Notebook: a minibinder for a nuclear transport factor 2 family protein, one mutation at a time

The surface covered here belongs to a nuclear transport factor 2 family protein from Rhodobacterales (the sequence may be one domain of it). One target helix offers acidic side chains next to a greasy stretch of phenylalanine, methionine and leucine. Beside it lie the edge of a sheet and loops carrying proline, threonine, arginine and tryptophan. The binder is a helical minibinder of 86 residues. All structures and binding effects here are computed, not measured, and may be mistaken.

Target sequence: MLAADILQKFVDEMGEAVMRERFDDYRAGVRLPLDILTSVASLTVSTVEDLRGGFDDFTEMLRNRSVTDMIRVVMDAGFESPDCVVGIYETNLLSGDQHVVPPFYSKMWLCRSGDAWQATKIHNTTQDHRWPMLLSRVNPVQWPPKELIQ

Starting binder sequence: MSEEEVEKLIESLRNATEKLREIIDSGEKPDDDINFLIEFLKKFVARMGKRVLRDSDLSEELKERLRKQLEEFLEILKEFEESQEQ

Structure prediction before any mutation:
Amino acid sequence: MLAADILQKFVDEMGEAVMRERFDDYRAGVRLPLDILTSVASLTVSTVEDLRGGFDDFTEMLRNRSVTDMIRVVMDAGFESPDCVVGIYETNLLSGDQHVVPPFYSKMWLCRSGDAWQATKIHNTTQDHRWPMLLSRVNPVQWPPKELIQ
Amino acid sequence: MSEEEVEKLIESLRNATEKLREIIDSGEKPDDDINFLIEFLKKFVARMGKRVLRDSDLSEELKERLRKQLEEFLEILKEFEESQEQ
Repeated sequence: MLAADILQKFVDEMGEAVMRERFDDYRAGVRLPLDILTSVASLTVSTVEDLRGGFDDFTEMLRNRSVTDMIRVVMDAGFESPDCVVGIYETNLLSGDQHVVPPFYSKMWLCRSGDAWQATKIHNTTQDHRWPMLLSRVNPVQWPPKELIQ
Repeated sequence: MSEEEVEKLIESLRNATEKLREIIDSGEKPDDDINFLIEFLKKFVARMGKRVLRDSDLSEELKERLRKQLEEFLEILKEFEESQEQ
């Protein structure tokens, strides 16, 4: 199975868990501690309680914006090791057929757990890079290219 | 939460505060996707900080350091949000 197929299936399943507000399905896809990196902060989620809090906050934000669909599109992915997939995907948050925010990008690390994959780290960025300090580790020349995969 | 994890949180908040100051000083207005992500981060960090401050197993000195850093972070976020409403 290609790394991109693994990541696409994973983000589709996690997106469904979010849209259906099924925390148990979401939790199953996360290996704690989970590292979350943004241009503003580097955070570690160490407990199920903290993970649940973030999940509830995120689902509330989606409801407040009347989001009906969360569509992820994998742009590239590769095996960092036999048990670790690293890739980049685009997230589209839609209300009907209209974006509620511009599409944004994430880099994600998946590690194998038996026959399943679990997220261990995520780095959230934006598409247009107008906020360099929030995206300090992202270079526009590098953003869609393989440099973010390597 | 261990003392090491609280120290990492304090440092992350200090770094985030500095980065937000740079954004405000730049004068650039963020897009809605940036504001969406900042809103989520604000809620998440505040929740984690509040939980840590209620933990009876941590030293009062460490809690006071976290409290001060959280106050600075929340103040810069308020300033950031006000700068975007103009």

Each variant changes the parent, meaning the best design so far. At the outset the parent is the starting binder, for which the modelling gives no clear placement on the target.

1. Leu41 to Phe, on helix 2 of the binder, comes out behind the parent in the prediction. Neither version has a trustworthy placement, so there are no contacts with which to explain the loss. Both side chains are nonpolar, and phenylalanine is the bulkier. The starting binder remains the parent.

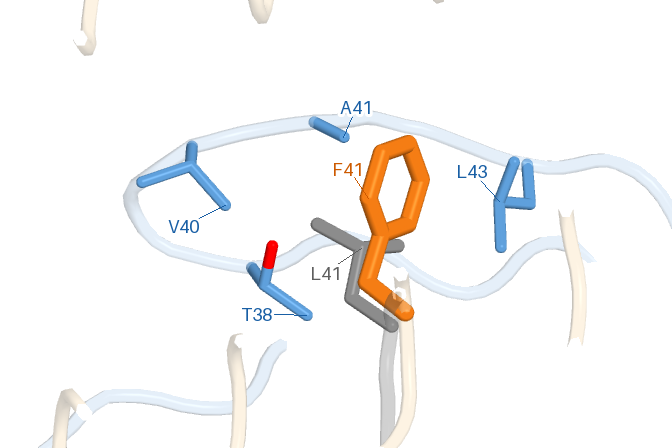
Leu41 to Phe in the binder, with the old side chain gray, the new one orange and target residues Thr38, Val40, Ala41 and Leu43 blue. Each close-up shows one of several predicted models, with close polar atoms joined by dashes; the description keeps to bonds found in a majority of the models.

2. Asp33 to Val, near the start of the binder's helix 2, is strongly favored by the calculation. The parent has no clear placement, but the variant does: Val33 rests against the target's Pro102, Phe104 and Thr126. A likely reason is that a small nonpolar side chain suits this mostly nonpolar patch better than a charged aspartate. Val33 is carried forward in the new parent.

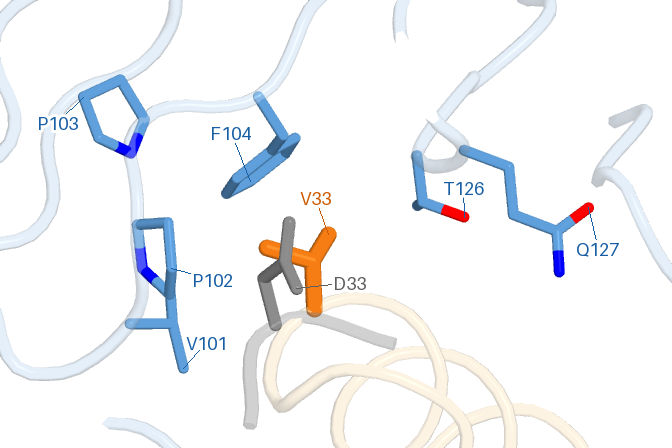
Asp33 to Val in the binder, near target residues Val101, Pro102, Pro103, Phe104, Thr126 and Gln127.

3. Ser12 to Val, on the binder's helix 1, is predicted to bind far more weakly. In the parent, Ser12 hydrogen-bonds with the target's Ser42, including its backbone. Valine's side chain cannot form hydrogen bonds, which probably contributes to the loss, and the variant has no clear placement of its own. The parent keeps Ser12.

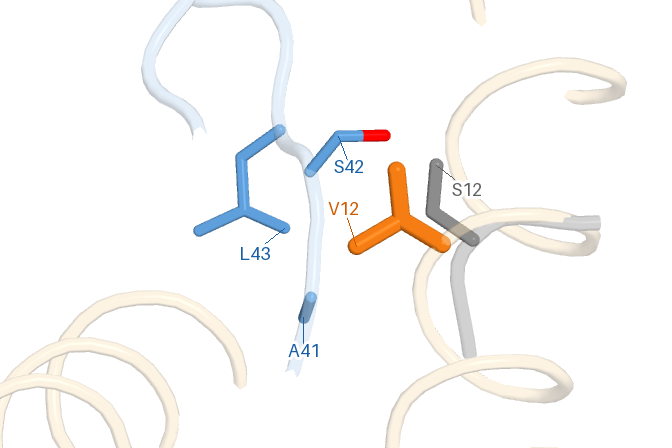
Ser12 to Val in the binder, laid onto the earlier design's pose, near target residues Ala41, Ser42 and Leu43.

4. Met48 to Arg, on helix 2, is heavily disfavored by the calculation. Met48 lies against the target's Asp50 in the parent, so a positive charge might seem welcome here. Instead the model loses its clear placement of the binder, and the contacts do not say why. Met48 stays.

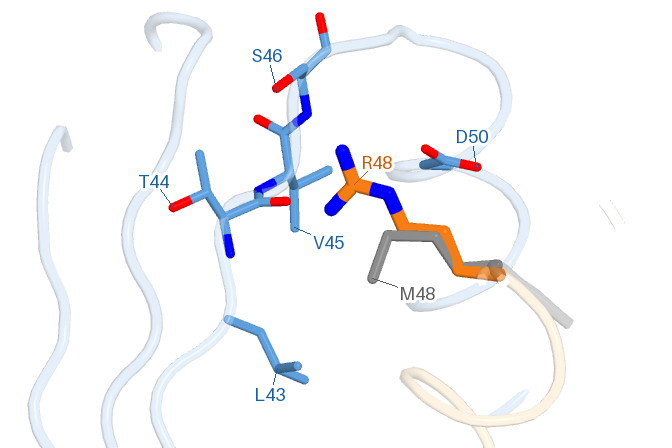
Met48 to Arg in the binder, laid onto the earlier design's pose, near target residues Leu43, Thr44, Val45, Ser46 and Asp50.

5. Ile38 to Val, also on helix 2, leaves predicted binding about the same. Before and after, the side chain only grazes the target's Val40. Trimming one nonpolar residue to a slightly smaller one probably matters little where contact is so light. The parent is unchanged and retains Ile38.

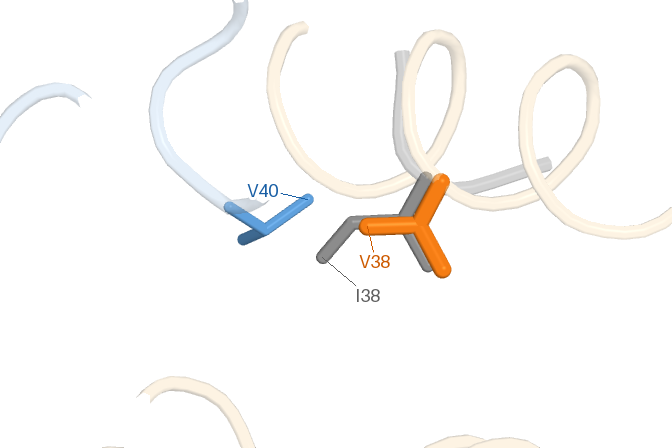
Ile38 to Val in the binder, near target residue Val40.

6. Arg51 to Asn, further along helix 2, is predicted to bind much worse. Arg51 sits against the target's Glu49 and forms a salt bridge with Asp50. Asparagine is shorter and uncharged, so it cannot replace that salt bridge, a plausible cause of the loss. No clear placement remains to show what Asn51 would touch. Arg51 stays.

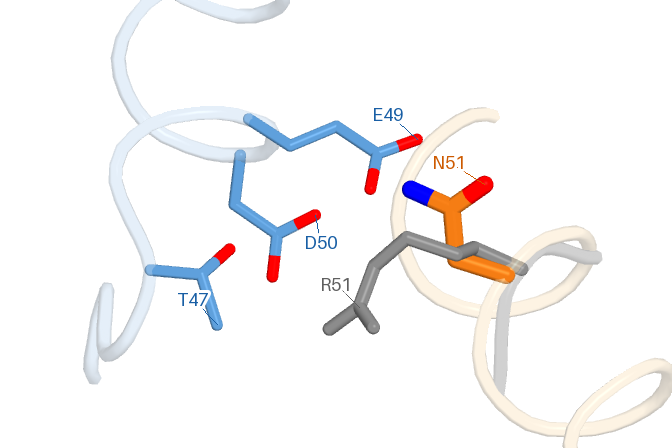
Arg51 to Asn in the binder, laid onto the earlier design's pose, near target residues Thr47, Glu49 and Asp50.

7. Phe40 to Leu, in the middle of helix 2, comes out behind in the prediction. Phe40 touches the target's Gly54, Asp57, Phe58 and Met61; Leu40 keeps only Phe58 and Met61. The smaller side chain probably fills the site less well. Contacts made by the binder's Ala16, Leu37 and Phe44 also disappear, so the loss may not be purely local. The parent keeps Phe40.

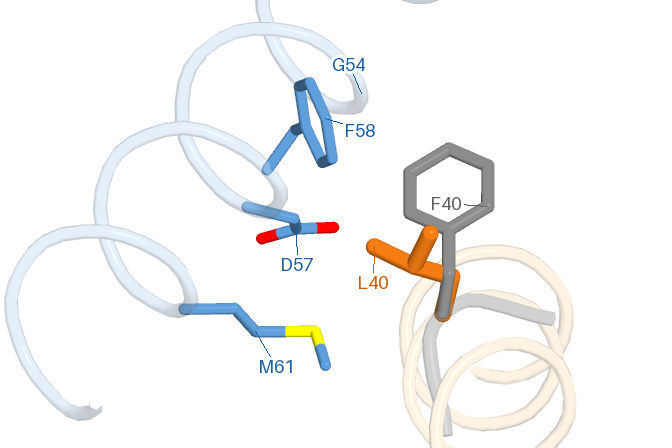
Phe40 to Leu in the binder, near target residues Gly54, Asp57, Phe58 and Met61.

8. Leu41 to Ala is predicted to weaken binding. This time the parent has a clear placement, with Leu41 against the target's Ala41 and Leu43. The binder's new Ala41 reaches neither steadily, and the neighboring Ala16 loses its own contact with the target's Ala41. Alanine is probably too small to cover this nonpolar spot. Leu41 is retained.

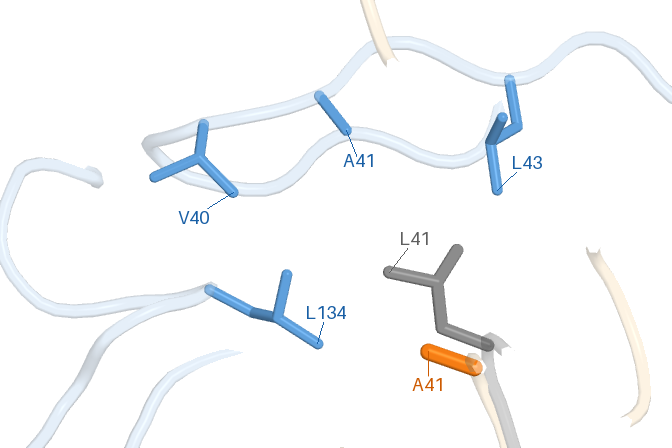
Leu41 to Ala in the binder, near target residues Val40, Ala41, Leu43 and Leu134.

9. Phe36 to Ser, on helix 2, is predicted to bind far more weakly. In the parent, Phe36 lies among the target's Phe58, Met61, Arg65, Leu93 and Val101, a largely nonpolar pocket. Serine is small and polar, so it likely gives up most of that burial. The variant has no clear placement, and Phe36 stays.

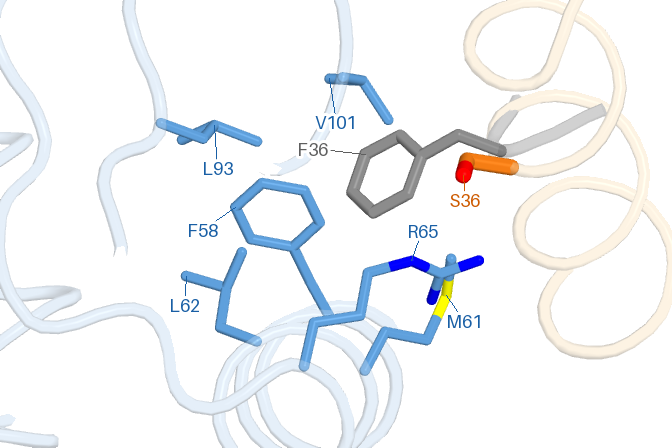
Phe36 to Ser in the binder, laid onto the earlier design's pose, near target residues Phe58, Met61, Leu62, Arg65, Leu93 and Val101.

10. Arg51 to Tyr falls far behind in the prediction. Unlike asparagine, tyrosine is large, yet it too lacks the positive charge that pairs with the target's Asp50. The two results together suggest that charge matters here and that bulk does not make up for it. Once more the clear placement is gone, and the parent keeps Arg51.

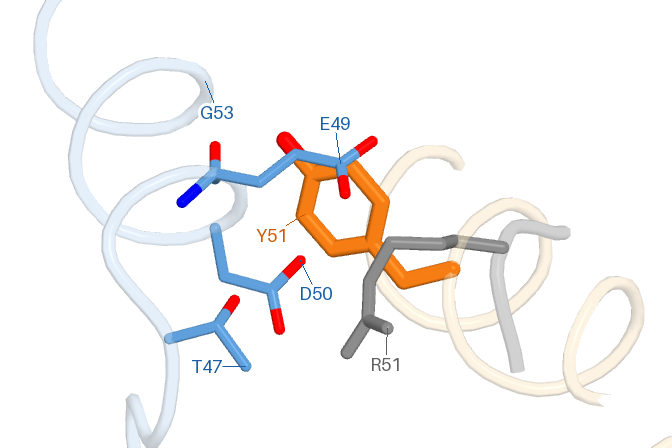
Arg51 to Tyr in the binder, laid onto the earlier design's pose, near target residues Thr47, Glu49, Asp50 and Gly53.

11. Glu39 to Tyr, on helix 2, is disfavored by the calculation. Glu39 touches the target's Met61 and forms a salt bridge with Arg65. Tyr39 makes no steady contact, and being neutral it cannot keep the salt bridge, which probably accounts for part of the loss. Contacts from the binder's Leu20 and Phe36 go as well. Glu39 remains in the parent.

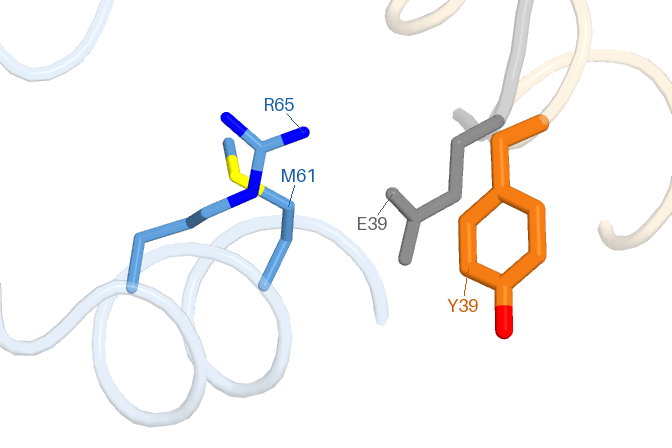
Glu39 to Tyr in the binder, near target residues Met61 and Arg65.

12. Arg47 to Asn, one helical turn before Arg51, is predicted to weaken binding greatly. Arg47 rests on the target's Gly53 and forms a salt bridge with Asp57. Neutral asparagine cannot form that bridge, a likely reason for the drop. The model finds no clear placement for the variant, so the parent retains Arg47.

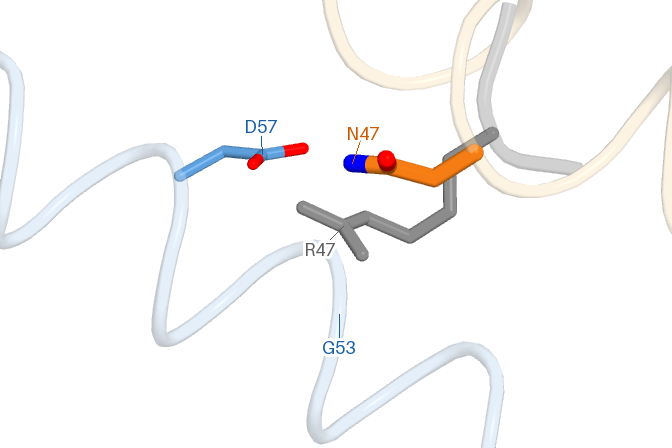
Arg47 to Asn in the binder, laid onto the earlier design's pose, near target residues Gly53 and Asp57.

13. Ile34 to Glu, beside Val33 on helix 2, is predicted to bind far more tightly. Ile34 touches only the target's Thr126. Glu34 keeps that contact and adds a salt bridge with Arg130, a pairing of opposite charges that probably helps. Elsewhere, the binder's Ile23 gains Trp131, the backbone of Lys29 hydrogen-bonds to Arg130, and Arg54 forms a salt bridge with Glu49, while Leu37 and Leu41 lose contacts. The new parent carries Val33 and Glu34.

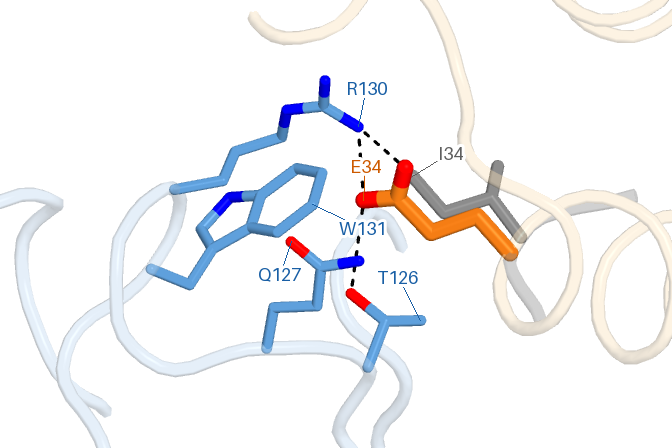
Ile34 to Glu in the binder, near target residues Thr126, Gln127, Arg130 and Trp131.

14. Arg51 to Thr, tried on this new parent, comes out far behind in the prediction. Arg51 now touches both Glu49 and Asp50 of the target, with its salt bridge to Asp50 intact. Thr51, short and neutral, holds neither. The whole pose shifts: the binder's Glu5 gains a hydrogen bond to Ser46, but the Lys29 and Arg54 interactions vanish. Arg51 stays.

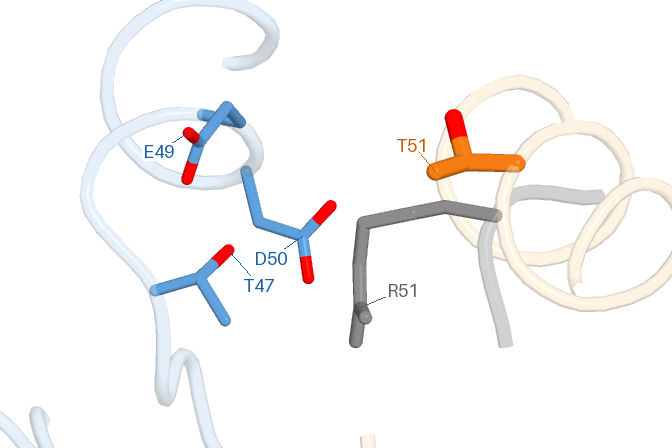
Arg51 to Thr in the binder, near target residues Thr47, Glu49 and Asp50.

15. Ala16 to Val, on helix 1, is predicted to bind much worse. Ala16 only skims the target's Val40 and Ala41, whereas Val16 presses fully against both. More local contact therefore comes with a poorer prediction, and the contacts leave this unexplained. Elsewhere, Glu5 gains a hydrogen bond to Ser46 and Phe44 loses its contact with Asp50. The parent keeps Ala16.

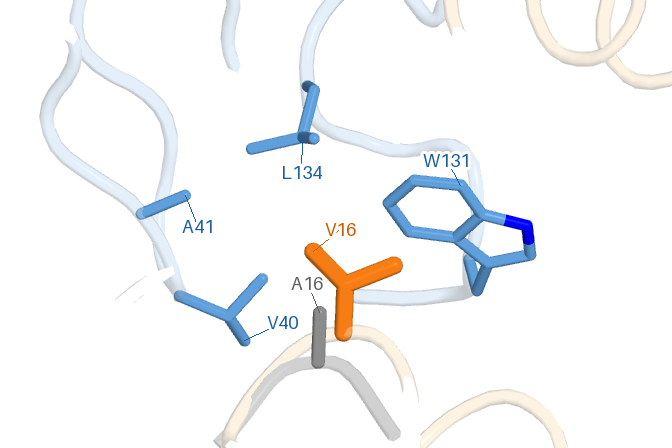
Ala16 to Val in the binder, with the old binder laid onto the new pose, near target residues Val40, Ala41, Trp131 and Leu134.

16. Asn15 to Asp, next door on helix 1, makes almost no difference to predicted binding. Neither side chain holds a steady contact with the target, which fits the flat result. The binder's Ile23 does lose its contact with Trp131, without a clear effect on the outcome. Asn15 remains.

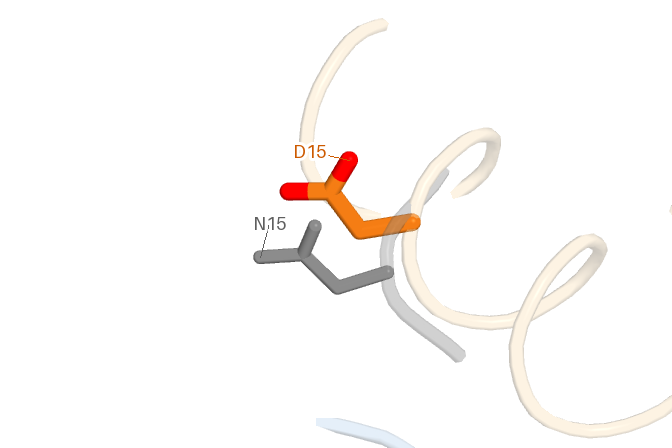
Asn15 to Asp in the binder, with no target residue close enough to be drawn.

17. Ile23 to Leu, near the end of helix 1, is strongly disfavored by the calculation. Ile23 lies against the target's Trp131. Leucine is just as nonpolar and about the same size, yet the variant loses its clear placement. The contacts cannot tell us why so mild a swap should cost so much. Ile23 stays.

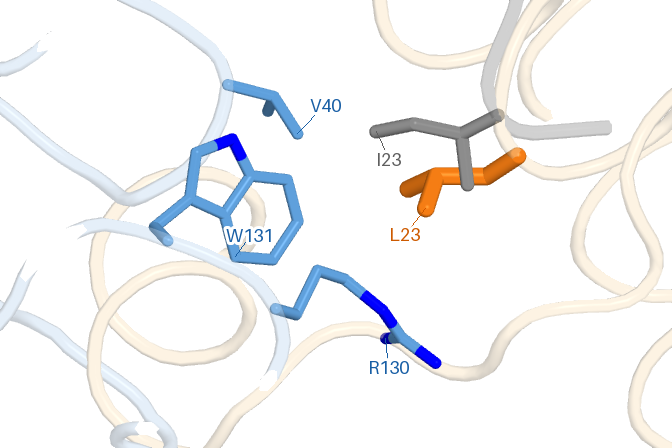
Ile23 to Leu in the binder, laid onto the earlier design's pose, near target residues Val40, Arg130 and Trp131.

18. Phe40 to Ala is predicted to bind worse than the parent. Of the four target residues that Phe40 touches, Ala40 keeps only Met61, losing Gly54, Asp57 and Phe58. As with leucine, the smaller side chain probably leaves the site underfilled. Contacts made by Ile23, Lys29 and Arg54 also go, so the blame is shared. Phe40 stays.

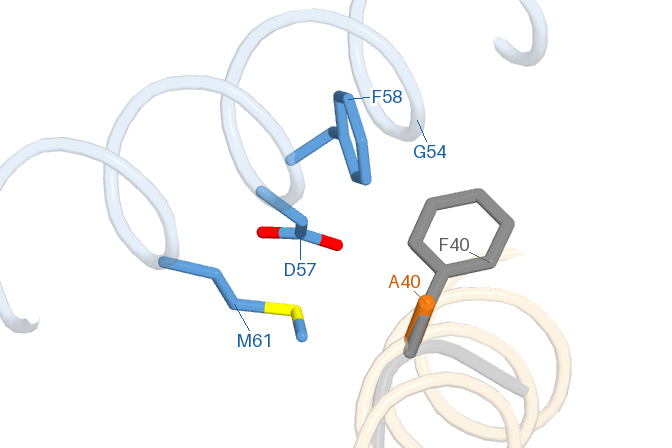
Phe40 to Ala in the binder, near target residues Gly54, Asp57, Phe58 and Met61.

The best design overall is the parent from variant 13, the starting binder with Asp33 to Val and Ile34 to Glu. It is predicted to bind far better than the start, with a clear modelled placement.

Final binder sequence: MSEEEVEKLIESLRNATEKLREIIDSGEKPDDVENFLIEFLKKFVARMGKRVLRDSDLSEELKERLRKQLEEFLEILKEFEESQEQ

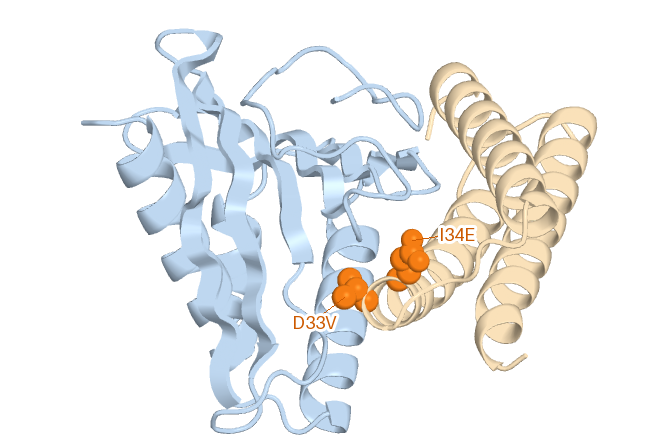
The whole final complex, with the target pale blue, the binder pale orange and the side chains that differ from the start shown as orange spheres.

What this target wants, as far as the predictions go, is a helix with a nonpolar face flanked by well-placed charges. For the nonpolar part, they favor phenylalanine at binder positions 36 and 40, against the target's Phe58 and Met61; serine at 36, and leucine or alanine at 40, all fare worse. Leucine is preferred to phenylalanine or alanine at 41, and valine to aspartate at 33, beside Pro102 and Phe104.

For the charged part, the predictions favor arginine at 47 and 51, facing the target's Asp57 and Asp50. All three neutral replacements at 51 lose badly, whatever their size. Glutamate is favored at 39 and 34, facing Arg65 and Arg130, though contacts elsewhere change in those variants too.

On helix 1, Ser12 is worth keeping for its hydrogen bonds with Ser42. Ala16 and Ile23, and Met48 on helix 2, are also best left alone, for reasons the contacts do not reveal. The swaps tried at 15 and 38 hardly matter. The things to avoid are neutral side chains where a salt bridge stands, small or polar ones in the phenylalanine sites, and the assumption that more contact always means a better prediction.